# A nanobody against a clostridial HicB-like antitoxin

The nanobody in this study covers a mixed surface on a HicB-like antitoxin domain-containing protein from Clostridia. At one end, a strand, a loop and the start of a helix present a cluster of aspartates. The middle is a helical face bearing alanines and a glutamate, and at the other end lies a partly hydrophobic segment near the C-terminus.

Target sequence: MYKENYDFPAIIINHSSDDYEIRIYDFKEVTVYDDNLDDCYSAIQEALEGEIYKYICLNKEIPKATSIEEISLDYNQTVFNIKINTEEAIKKSKRLGVIVPKEL

Starting nanobody: EVQLLESGGGEVQPGGSLRLSCAASGFTISDYWMHWYRQAPGKQREWVSTIKPSGRTKYAESVKGRFTISRDNAKNTLYLQMSSLRAEDTAVYYCARSPSYRPNEFVWGQGTLVTVKP

Predicted starting complex, target first:
Amino acid sequence: MYKENYDFPAIIINHSSDDYEIRIYDFKEVTVYDDNLDDCYSAIQEALEGEIYKYICLNKEIPKATSIEEISLDYNQTVFNIKINTEEAIKKSKRLGVIVPKEL
Amino acid sequence: EVQLLESGGGEVQPGGSLRLSCAASGFTISDYWMHWYRQAPGKQREWVSTIKPSGRTKYAESVKGRFTISRDNAKNTLYLQMSSLRAEDTAVYYCARSPSYRPNEFVWGQGTLVTVKP
């Protein structure tokens, strides 16, 4: 069914001073931009939680995470694993009113 | 039901000041990214300012130093303090809410008109 926890590689892209992007490798449309790295980190956590919530609501299989060792990085990029607890993602997404589309 | 209601617009002389308000209902404004946008006649809607859940703020270059975004969490209300107003600031000003996850989830107010006259 669904795991209790998921780990996904997230790529931090430092475009320029005060211009950050964090992208989830296995969910290409899950990306955030901000001028503050801590706010960017918080935003990508919420975005991924919402995306996983949508998969669960639609009874869809969650993509298999790519291993960090398999990801090629450019000079301005770093990578880290972002951890999602499924129960917490559901609770937070419901509280924030995340809209579930008819299909992904 | 999620609603945003702007007020405080009106006519003002160049160099004048106005404070816009946006009363939010159906959600807690400190949980979201809150924004001001504006749309001048014949132009596309443009971003003005943002306050994030963290309290950190952002401003369009054209308004930096003249406008201040703020919120009163107890009143669930967003503000835009506008000073040193210019003719090019004439626009309908819109309050907006977004999650950090950006596309397709903006909620907009109906707008309040600001007119800067010579």

All structures and outcomes here are computed, with variants compared by interface scores, and none is measured. Residues are numbered sequentially along each chain, not by an antibody scheme.

At the start, the binder's CDR2 sets Lys52, Ser54, Arg56 and Lys58 against target Asp34, Asp35, Asn36 and Asp39. CDR1 touches target Leu96 and Asp34, while CDR3 lies along the helix from Ala43 to Lys54. Each variant is made from, and compared with, the best design so far, called the working design.

1. Trp33Tyr in CDR1 is predicted to impair binding. The tryptophan rests against target Asp34, whereas the tyrosine hydrogen-bonds to it. Binder Tyr32 also loses its packing with target Leu96, and binder Lys58 its salt bridge to Asp34, which may outweigh the new bond.

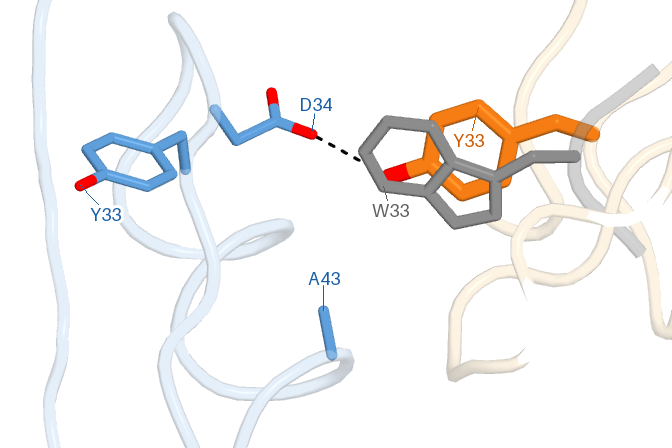
Trp33Tyr, with the old side chain in gray, the new one in orange and target Tyr33, Asp34 and Ala43 in blue. These views use one predicted model apiece and draw its polar contacts as dashes; only those that persist from model to model count as bonds in the text.

2. Lys58Asn/Ser100Tyr is inferior by the score. In CDR2, Asn58 hydrogen-bonds to target Asp35 but lacks the lysine's salt bridge to Asp34. In CDR3, Tyr100 covers target Ser42, Ala43 and Glu46 without the hydrogen bonds that serine makes to Glu46. Either sacrifice of polar contacts could be responsible.

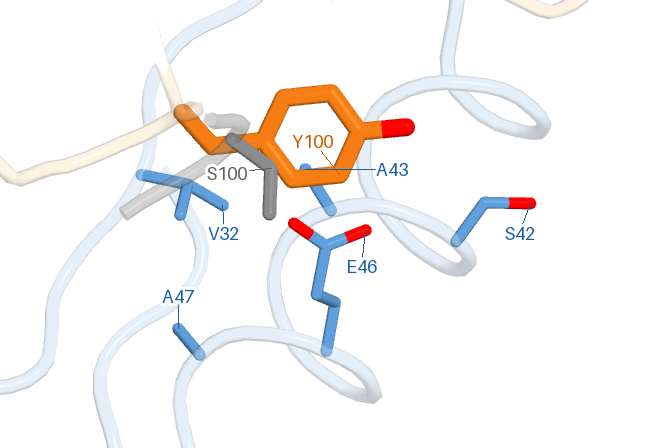
Ser100Tyr beside target Ser42, Ala43, Glu46 and Ala47.

3. Tyr32His/Pro99Leu is predicted to improve binding. In CDR1, histidine preserves the tyrosine's packing against target Leu96 and the hydrogen bond to its backbone. In CDR3, a proline that only grazes target Glu46 becomes a leucine lying against target Val98. This hydrophobic contact is a plausible source of the gain, although neither swap is tested alone. Both enter the working design.

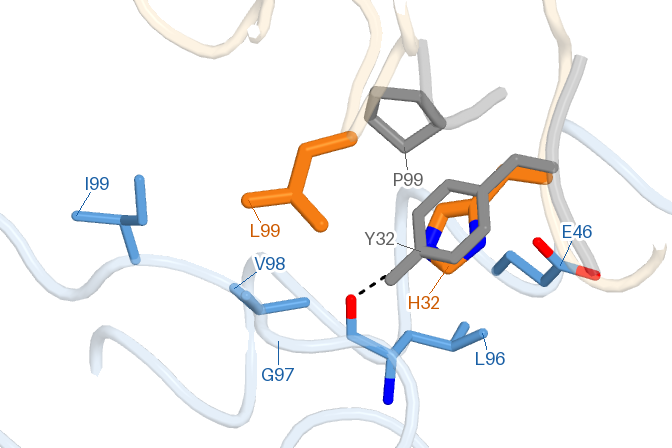
Tyr32His/Pro99Leu with target Glu46, Leu96 and Val98.

4. Asp31Met/Lys52Asn brings a large predicted loss. In the working design, binder Asp31 pairs with target Arg95 and touches Leu96, while binder Lys52 forms salt bridges with target Asp34, Asp35 and Asp39. The variant cannot be placed reliably on the target, perhaps because complementary charges vanish at both ends of the site.

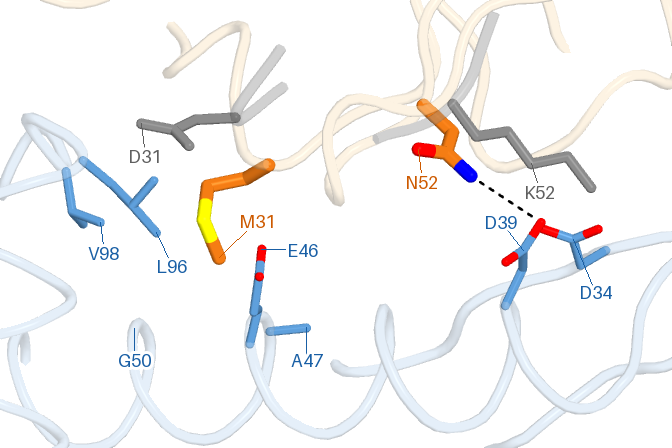
Asp31Met/Lys52Asn with target residues including Asp34, Asp39, Glu46 and Leu96.

5. With Lys52Tyr alone, the nanobody is predicted to bind much more weakly. The ring still meets target Asp34 and Asp39 and hydrogen-bonds to Asp34, but the lysine's salt bridges are gone, as is the bond from binder Ser54 to Asp39. Binder Arg56 and Lys58 make new salt bridges within the cluster, yet these apparently cannot replace a positive charge at position 52.

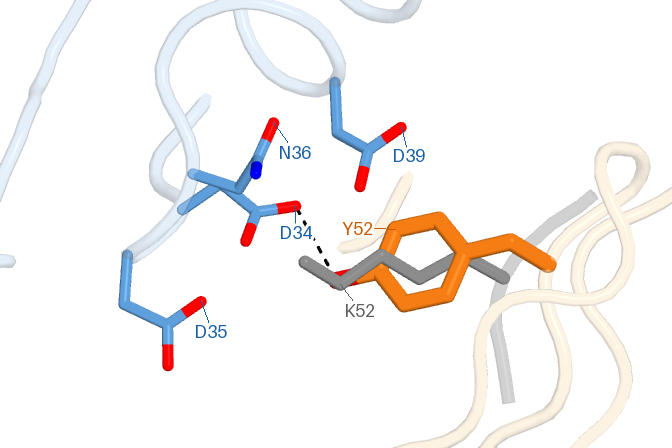
Lys52Tyr among target Asp34, Asp35, Asn36 and Asp39.

6. Trp33Tyr/Phe106Pro is predicted to be harmful. Binder Tyr33 again trades packing against target Asp34 for a hydrogen bond, and CDR3 position 106 has no lasting target contact in either form. Binder His32 loses its packing with target Leu96, and binder Lys58 and Arg102 lose salt bridges to target Asp34 and Glu51, respectively, a pattern resembling variant 1.

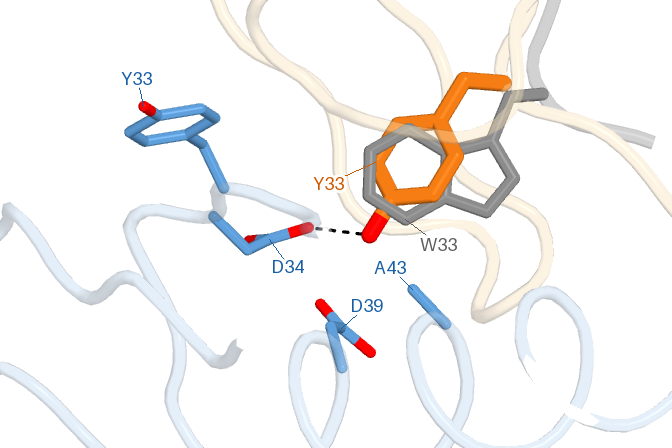
Trp33Tyr near target Tyr33, Asp34, Asp39 and Ala43.

7. Lys58His/Leu99Phe gives a predicted loss. The phenylalanine spreads across target Leu96, Gly97 and Val98, where leucine meets only Val98. The histidine, however, gives up the salt bridge to target Asp34 and scarcely reaches Asp35, and binder Glu105 parts from target Lys54. The broader hydrophobic contact seems not to repay the lost charge pairs.

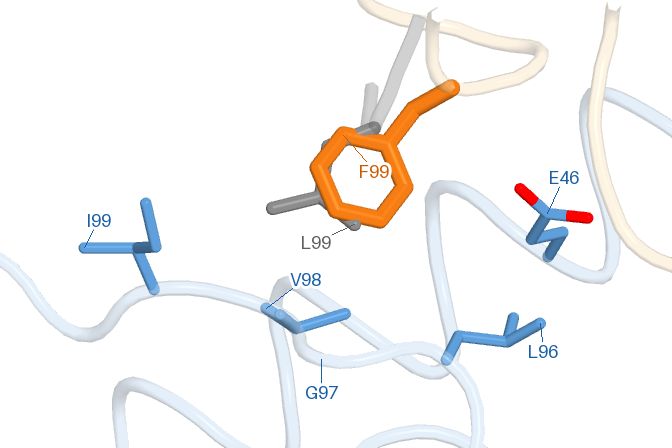
Leu99Phe with target Glu46 and the segment from Leu96 to Ile99.

8. Pro53Thr in CDR2 is superior by the score. Neither residue makes a stable target contact, so the effect is probably indirect, perhaps through a less constrained backbone. The binder shifts: its Arg56 and Ser100 settle against target Asp39 and Ala43, respectively, and its Lys58 pairs with target Asp35, while its Trp33 lifts away from target Asp34 and Ala43. Thr53 is carried forward.

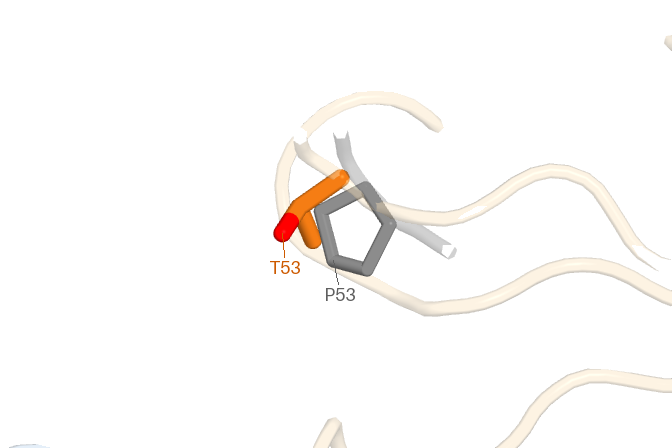
Pro53Thr, with no target residue near enough to be drawn.

9. Asp31Phe/Arg102Leu is predicted to impair binding. The phenylalanine leans on target Arg95 but cannot form the aspartate's salt bridge, and the contact with target Leu96 disappears. Binder position 102 has no steady partner before or after, making the swap at 31 the likelier cause, though it is not isolated.

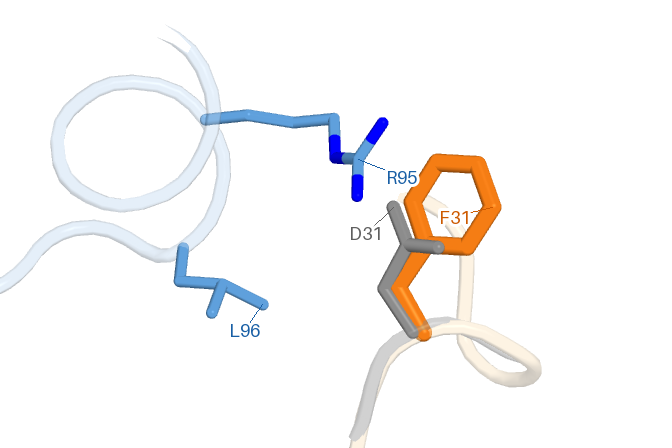
Asp31Phe next to target Arg95 and Leu96.

10. Ser100Arg/Tyr101His is predicted to bind more weakly. The arginine forms a salt bridge with target Glu46 and reaches Leu96 and Val98. The histidine leaves the tyrosine's place on target Glu46 and Ala47 for Gly50, Lys54 and Val98. As the binder moves, its Asp31 loses the salt bridge to target Arg95 and its His32 releases Leu96, so the new CDR3 contacts appear to come at the expense of CDR1.

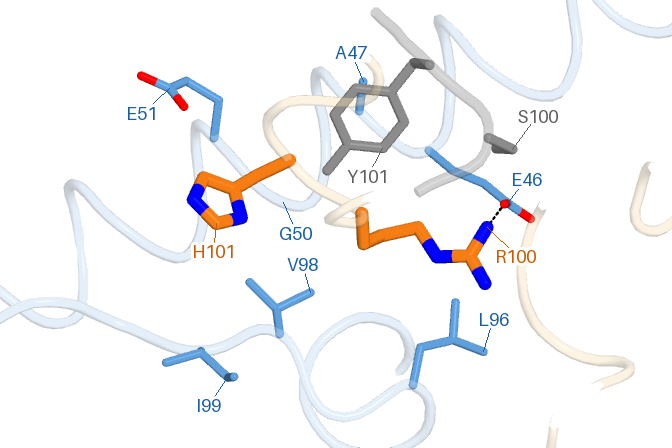
Ser100Arg/Tyr101His with target Glu46, Gly50, Leu96 and Val98, the old binder laid onto the new pose.

11. Ser100Thr/Tyr101Pro is inferior by the score. The threonine only brushes target Ala47 and Lys54, without the serine's hydrogen bond to Glu46, and the proline meets target Thr31 in a shifted pose. Both residues thus give up their hold on the helix, which may explain the result.

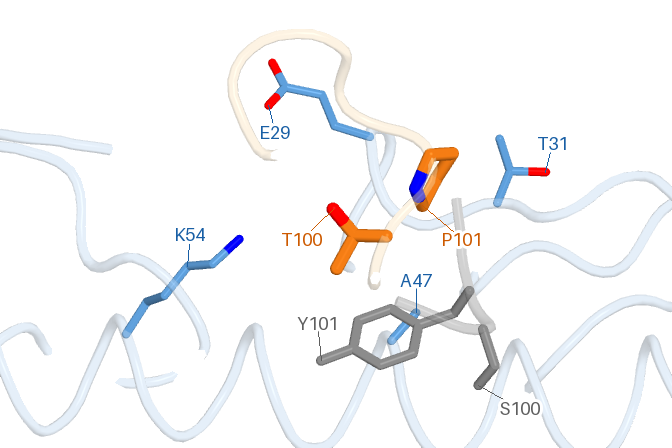
Ser100Thr/Tyr101Pro with target Glu29, Thr31, Ala47 and Lys54, the old binder laid onto the new pose.

12. Asp31Tyr/Lys52Tyr is predicted to be very harmful. The swaps remove the charges that pair with target Arg95 and the aspartate cluster, and no dependable model of the complex emerges. As in variant 4, neutral side chains seem unable to stand in for this pair.

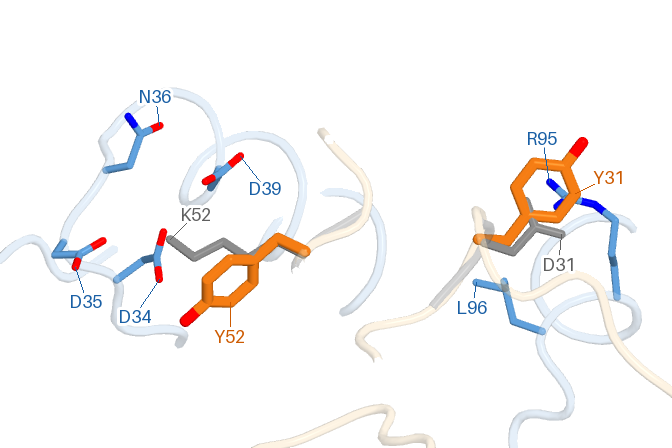
Asp31Tyr/Lys52Tyr laid onto the earlier design's pose, with target Asp34, Asp35, Asp39, Arg95 and Leu96.

13. Trp33Tyr/Phe106Pro is predicted to bind more tightly. The swaps are those of variant 6, but with Thr53 present the tryptophan hardly reaches target Asp34, so tyrosine plausibly gains its hydrogen bond with little packing to surrender. Binder position 106 still has no steady contact. Binder Leu99 gains contact with target Leu96, while binder Lys58 loses its salt bridge to Asp35. The share of each swap is unknown, and both join the working design.

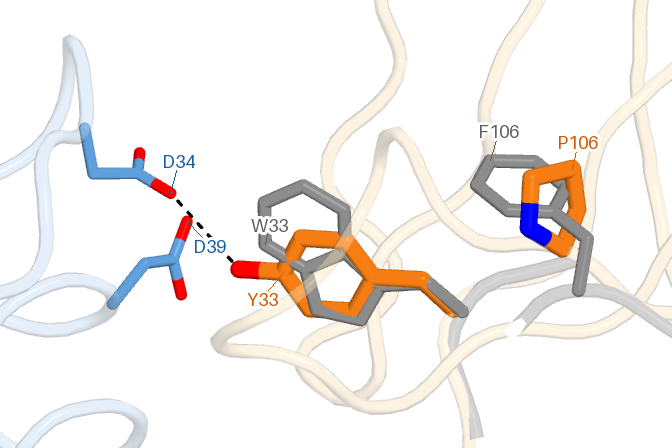
Trp33Tyr/Phe106Pro with target Asp34 and Asp39.

14. Asp31Trp/Ser54His is far inferior by the score. The tryptophan lies against target Arg95 in place of a salt bridge, and the histidine merely skims target Ser42 instead of hydrogen-bonding to Asp39. At both positions a bulky ring displaces a short polar side chain that appears well matched to its partner.

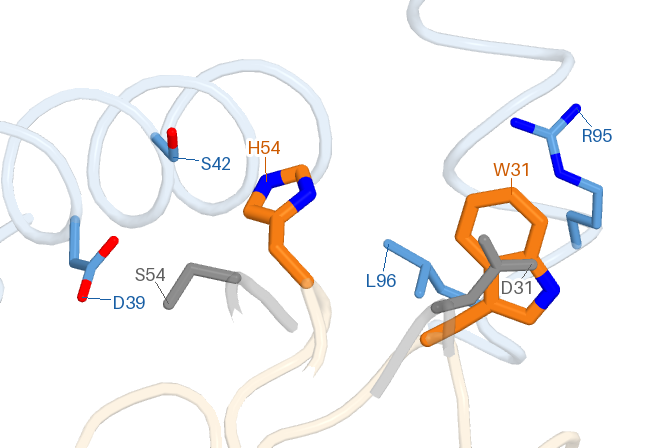
Asp31Trp/Ser54His with target Asp39, Ser42, Arg95 and Leu96.

15. Lys52Tyr/Arg56Tyr is predicted to impair binding severely. Along with the salt bridges of binder Lys52, it removes an arginine that hydrogen-bonds to target Asn36 and pairs with Asp39. The variant has no trustworthy placement, consistent with the acidic cluster needing positive partners.

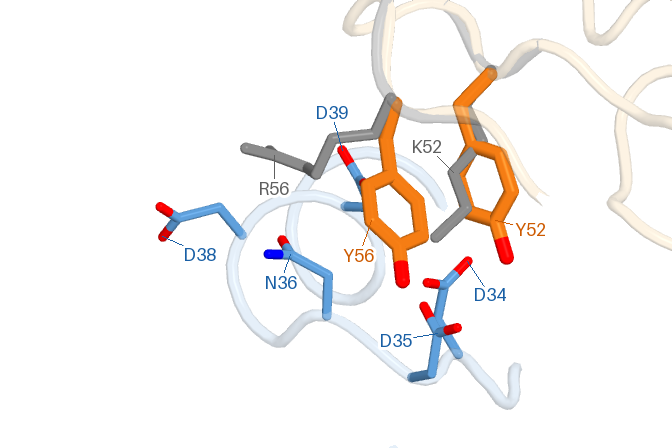
Lys52Tyr/Arg56Tyr laid onto the earlier design's pose, with target Asp34, Asp35, Asn36, Asp38 and Asp39.

16. Ser100Arg alone produces a large predicted loss. The serine touches target Ala43 and hydrogen-bonds to Glu46. The arginine keeps contact with both, adding a salt bridge to Glu46 and a hydrogen bond to target Ser42. These contacts do not explain the outcome, although a long side chain may be hard to accommodate against the helix.

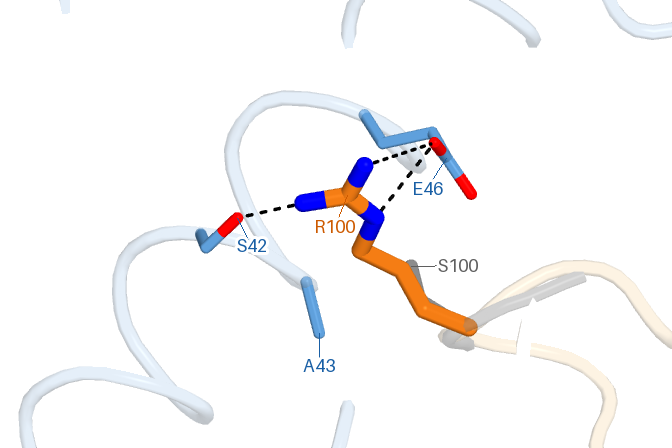
Ser100Arg beside target Ser42, Ala43 and Glu46.

17. Tyr101Leu is predicted to bind far more weakly. The tyrosine lies over target Glu46 and Ala47, whereas the leucine, in an altered pose, sits on target Asp34 and Asp35 and makes a backbone hydrogen bond with the target's Tyr33. Binder Ser54 and Arg56 lose their hydrogen bonds to target Asp39 and Asn36, suggesting that Tyr101 helps keep the whole interface in register.

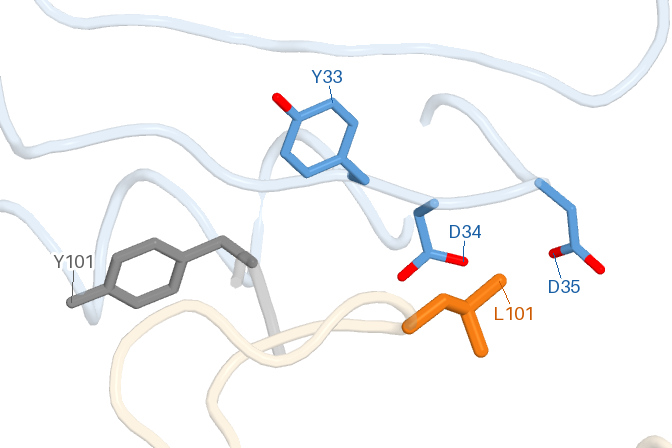
Tyr101Leu with target Tyr33, Asp34 and Asp35, the old binder laid onto the new pose.

18. His32Asn/Arg56Lys is predicted to be strongly harmful. No reliable pose is found, although the charge at binder position 56 is conserved. Asparagine lacks the ring that rests on target Leu96, and lysine lacks the broad guanidinium group suited to engaging target Asn36 and Asp39 together. Either difference could matter.

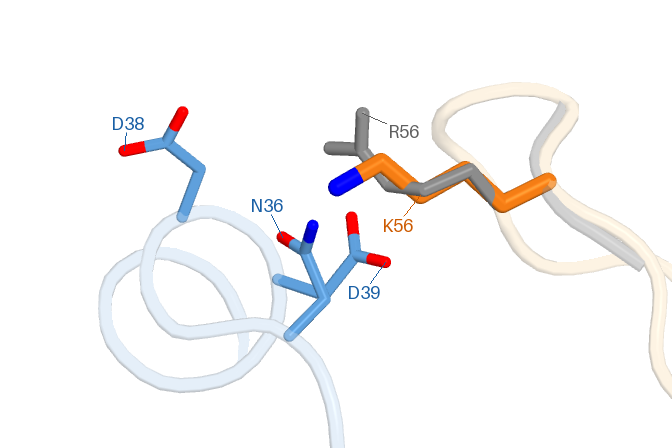
Arg56Lys laid onto the earlier design's pose, with target Asn36, Asp38 and Asp39.

19. His32Phe/Tyr33Glu leaves predicted binding about unchanged. The phenylalanine stays against target Leu96 without the backbone hydrogen bond, and the glutamate puts a like charge beside target Asp34. Binder Lys52 loses its salt bridges to target Asp35 and Asp39, but binder Arg56 and Lys58 form new ones in the cluster, which may compensate. The swaps are not kept.

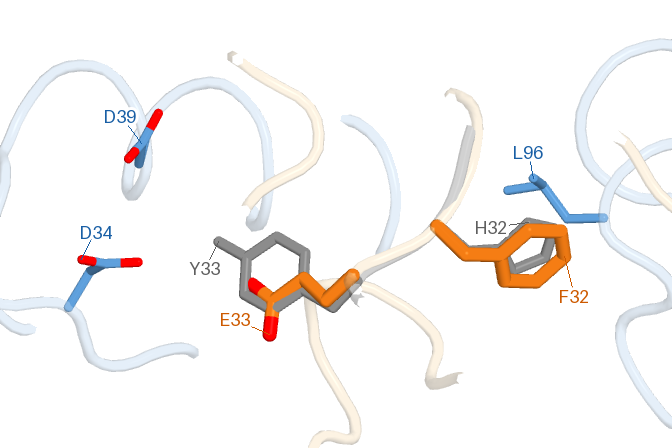
His32Phe/Tyr33Glu with target Asp34, Asp39 and Leu96.

The best design overall is variant 13, which carries Tyr32His/Trp33Tyr/Pro53Thr/Pro99Leu/Phe106Pro. It is far superior to the starting nanobody by the score, and its interface is modelled with confidence.

Final sequence: EVQLLESGGGEVQPGGSLRLSCAASGFTISDHYMHWYRQAPGKQREWVSTIKTSGRTKYAESVKGRFTISRDNAKNTLYLQMSSLRAEDTAVYYCARSLSYRPNEPVWGQGTLVTVKP

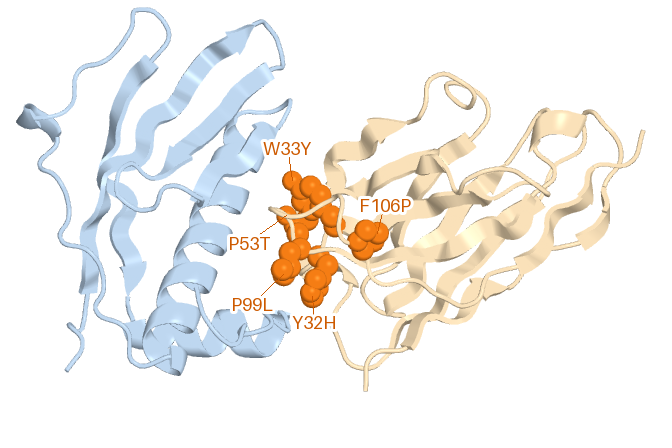
The whole final complex, with the target in pale blue, the binder in pale orange and the side chains that differ from the start as orange spheres.

Against this target, the predictions favor a binder with complementary charges at both ends of the site. Binder Lys52 and Arg56 supply positive charge to the cluster of target Asp34, Asp35 and Asp39, supported by hydrogen bonds from binder Ser54 and Tyr33, while binder Asp31 pairs with target Arg95. Around target Leu96 and Val98, they favor a ring at binder position 32 and leucine at 99. Along the helix, they favor a small serine at 100, bonded to target Glu46, and tyrosine at 101, lying over Glu46 and Ala47. Threonine at binder position 53 is predicted to help without a steady target contact, and Tyr33 with Pro106 is favored only in its presence.

The changes to avoid, by the same predictions, are removing the charge at binder position 52, enlarging Ser100 and replacing Tyr101. Swaps at binder Asp31, Ser54, Arg56 and Lys58 also fare poorly, though they are tested only alongside others. On this surface, added bulk or a new contact is seldom predicted to pay when it displaces an existing salt bridge or hydrogen bond.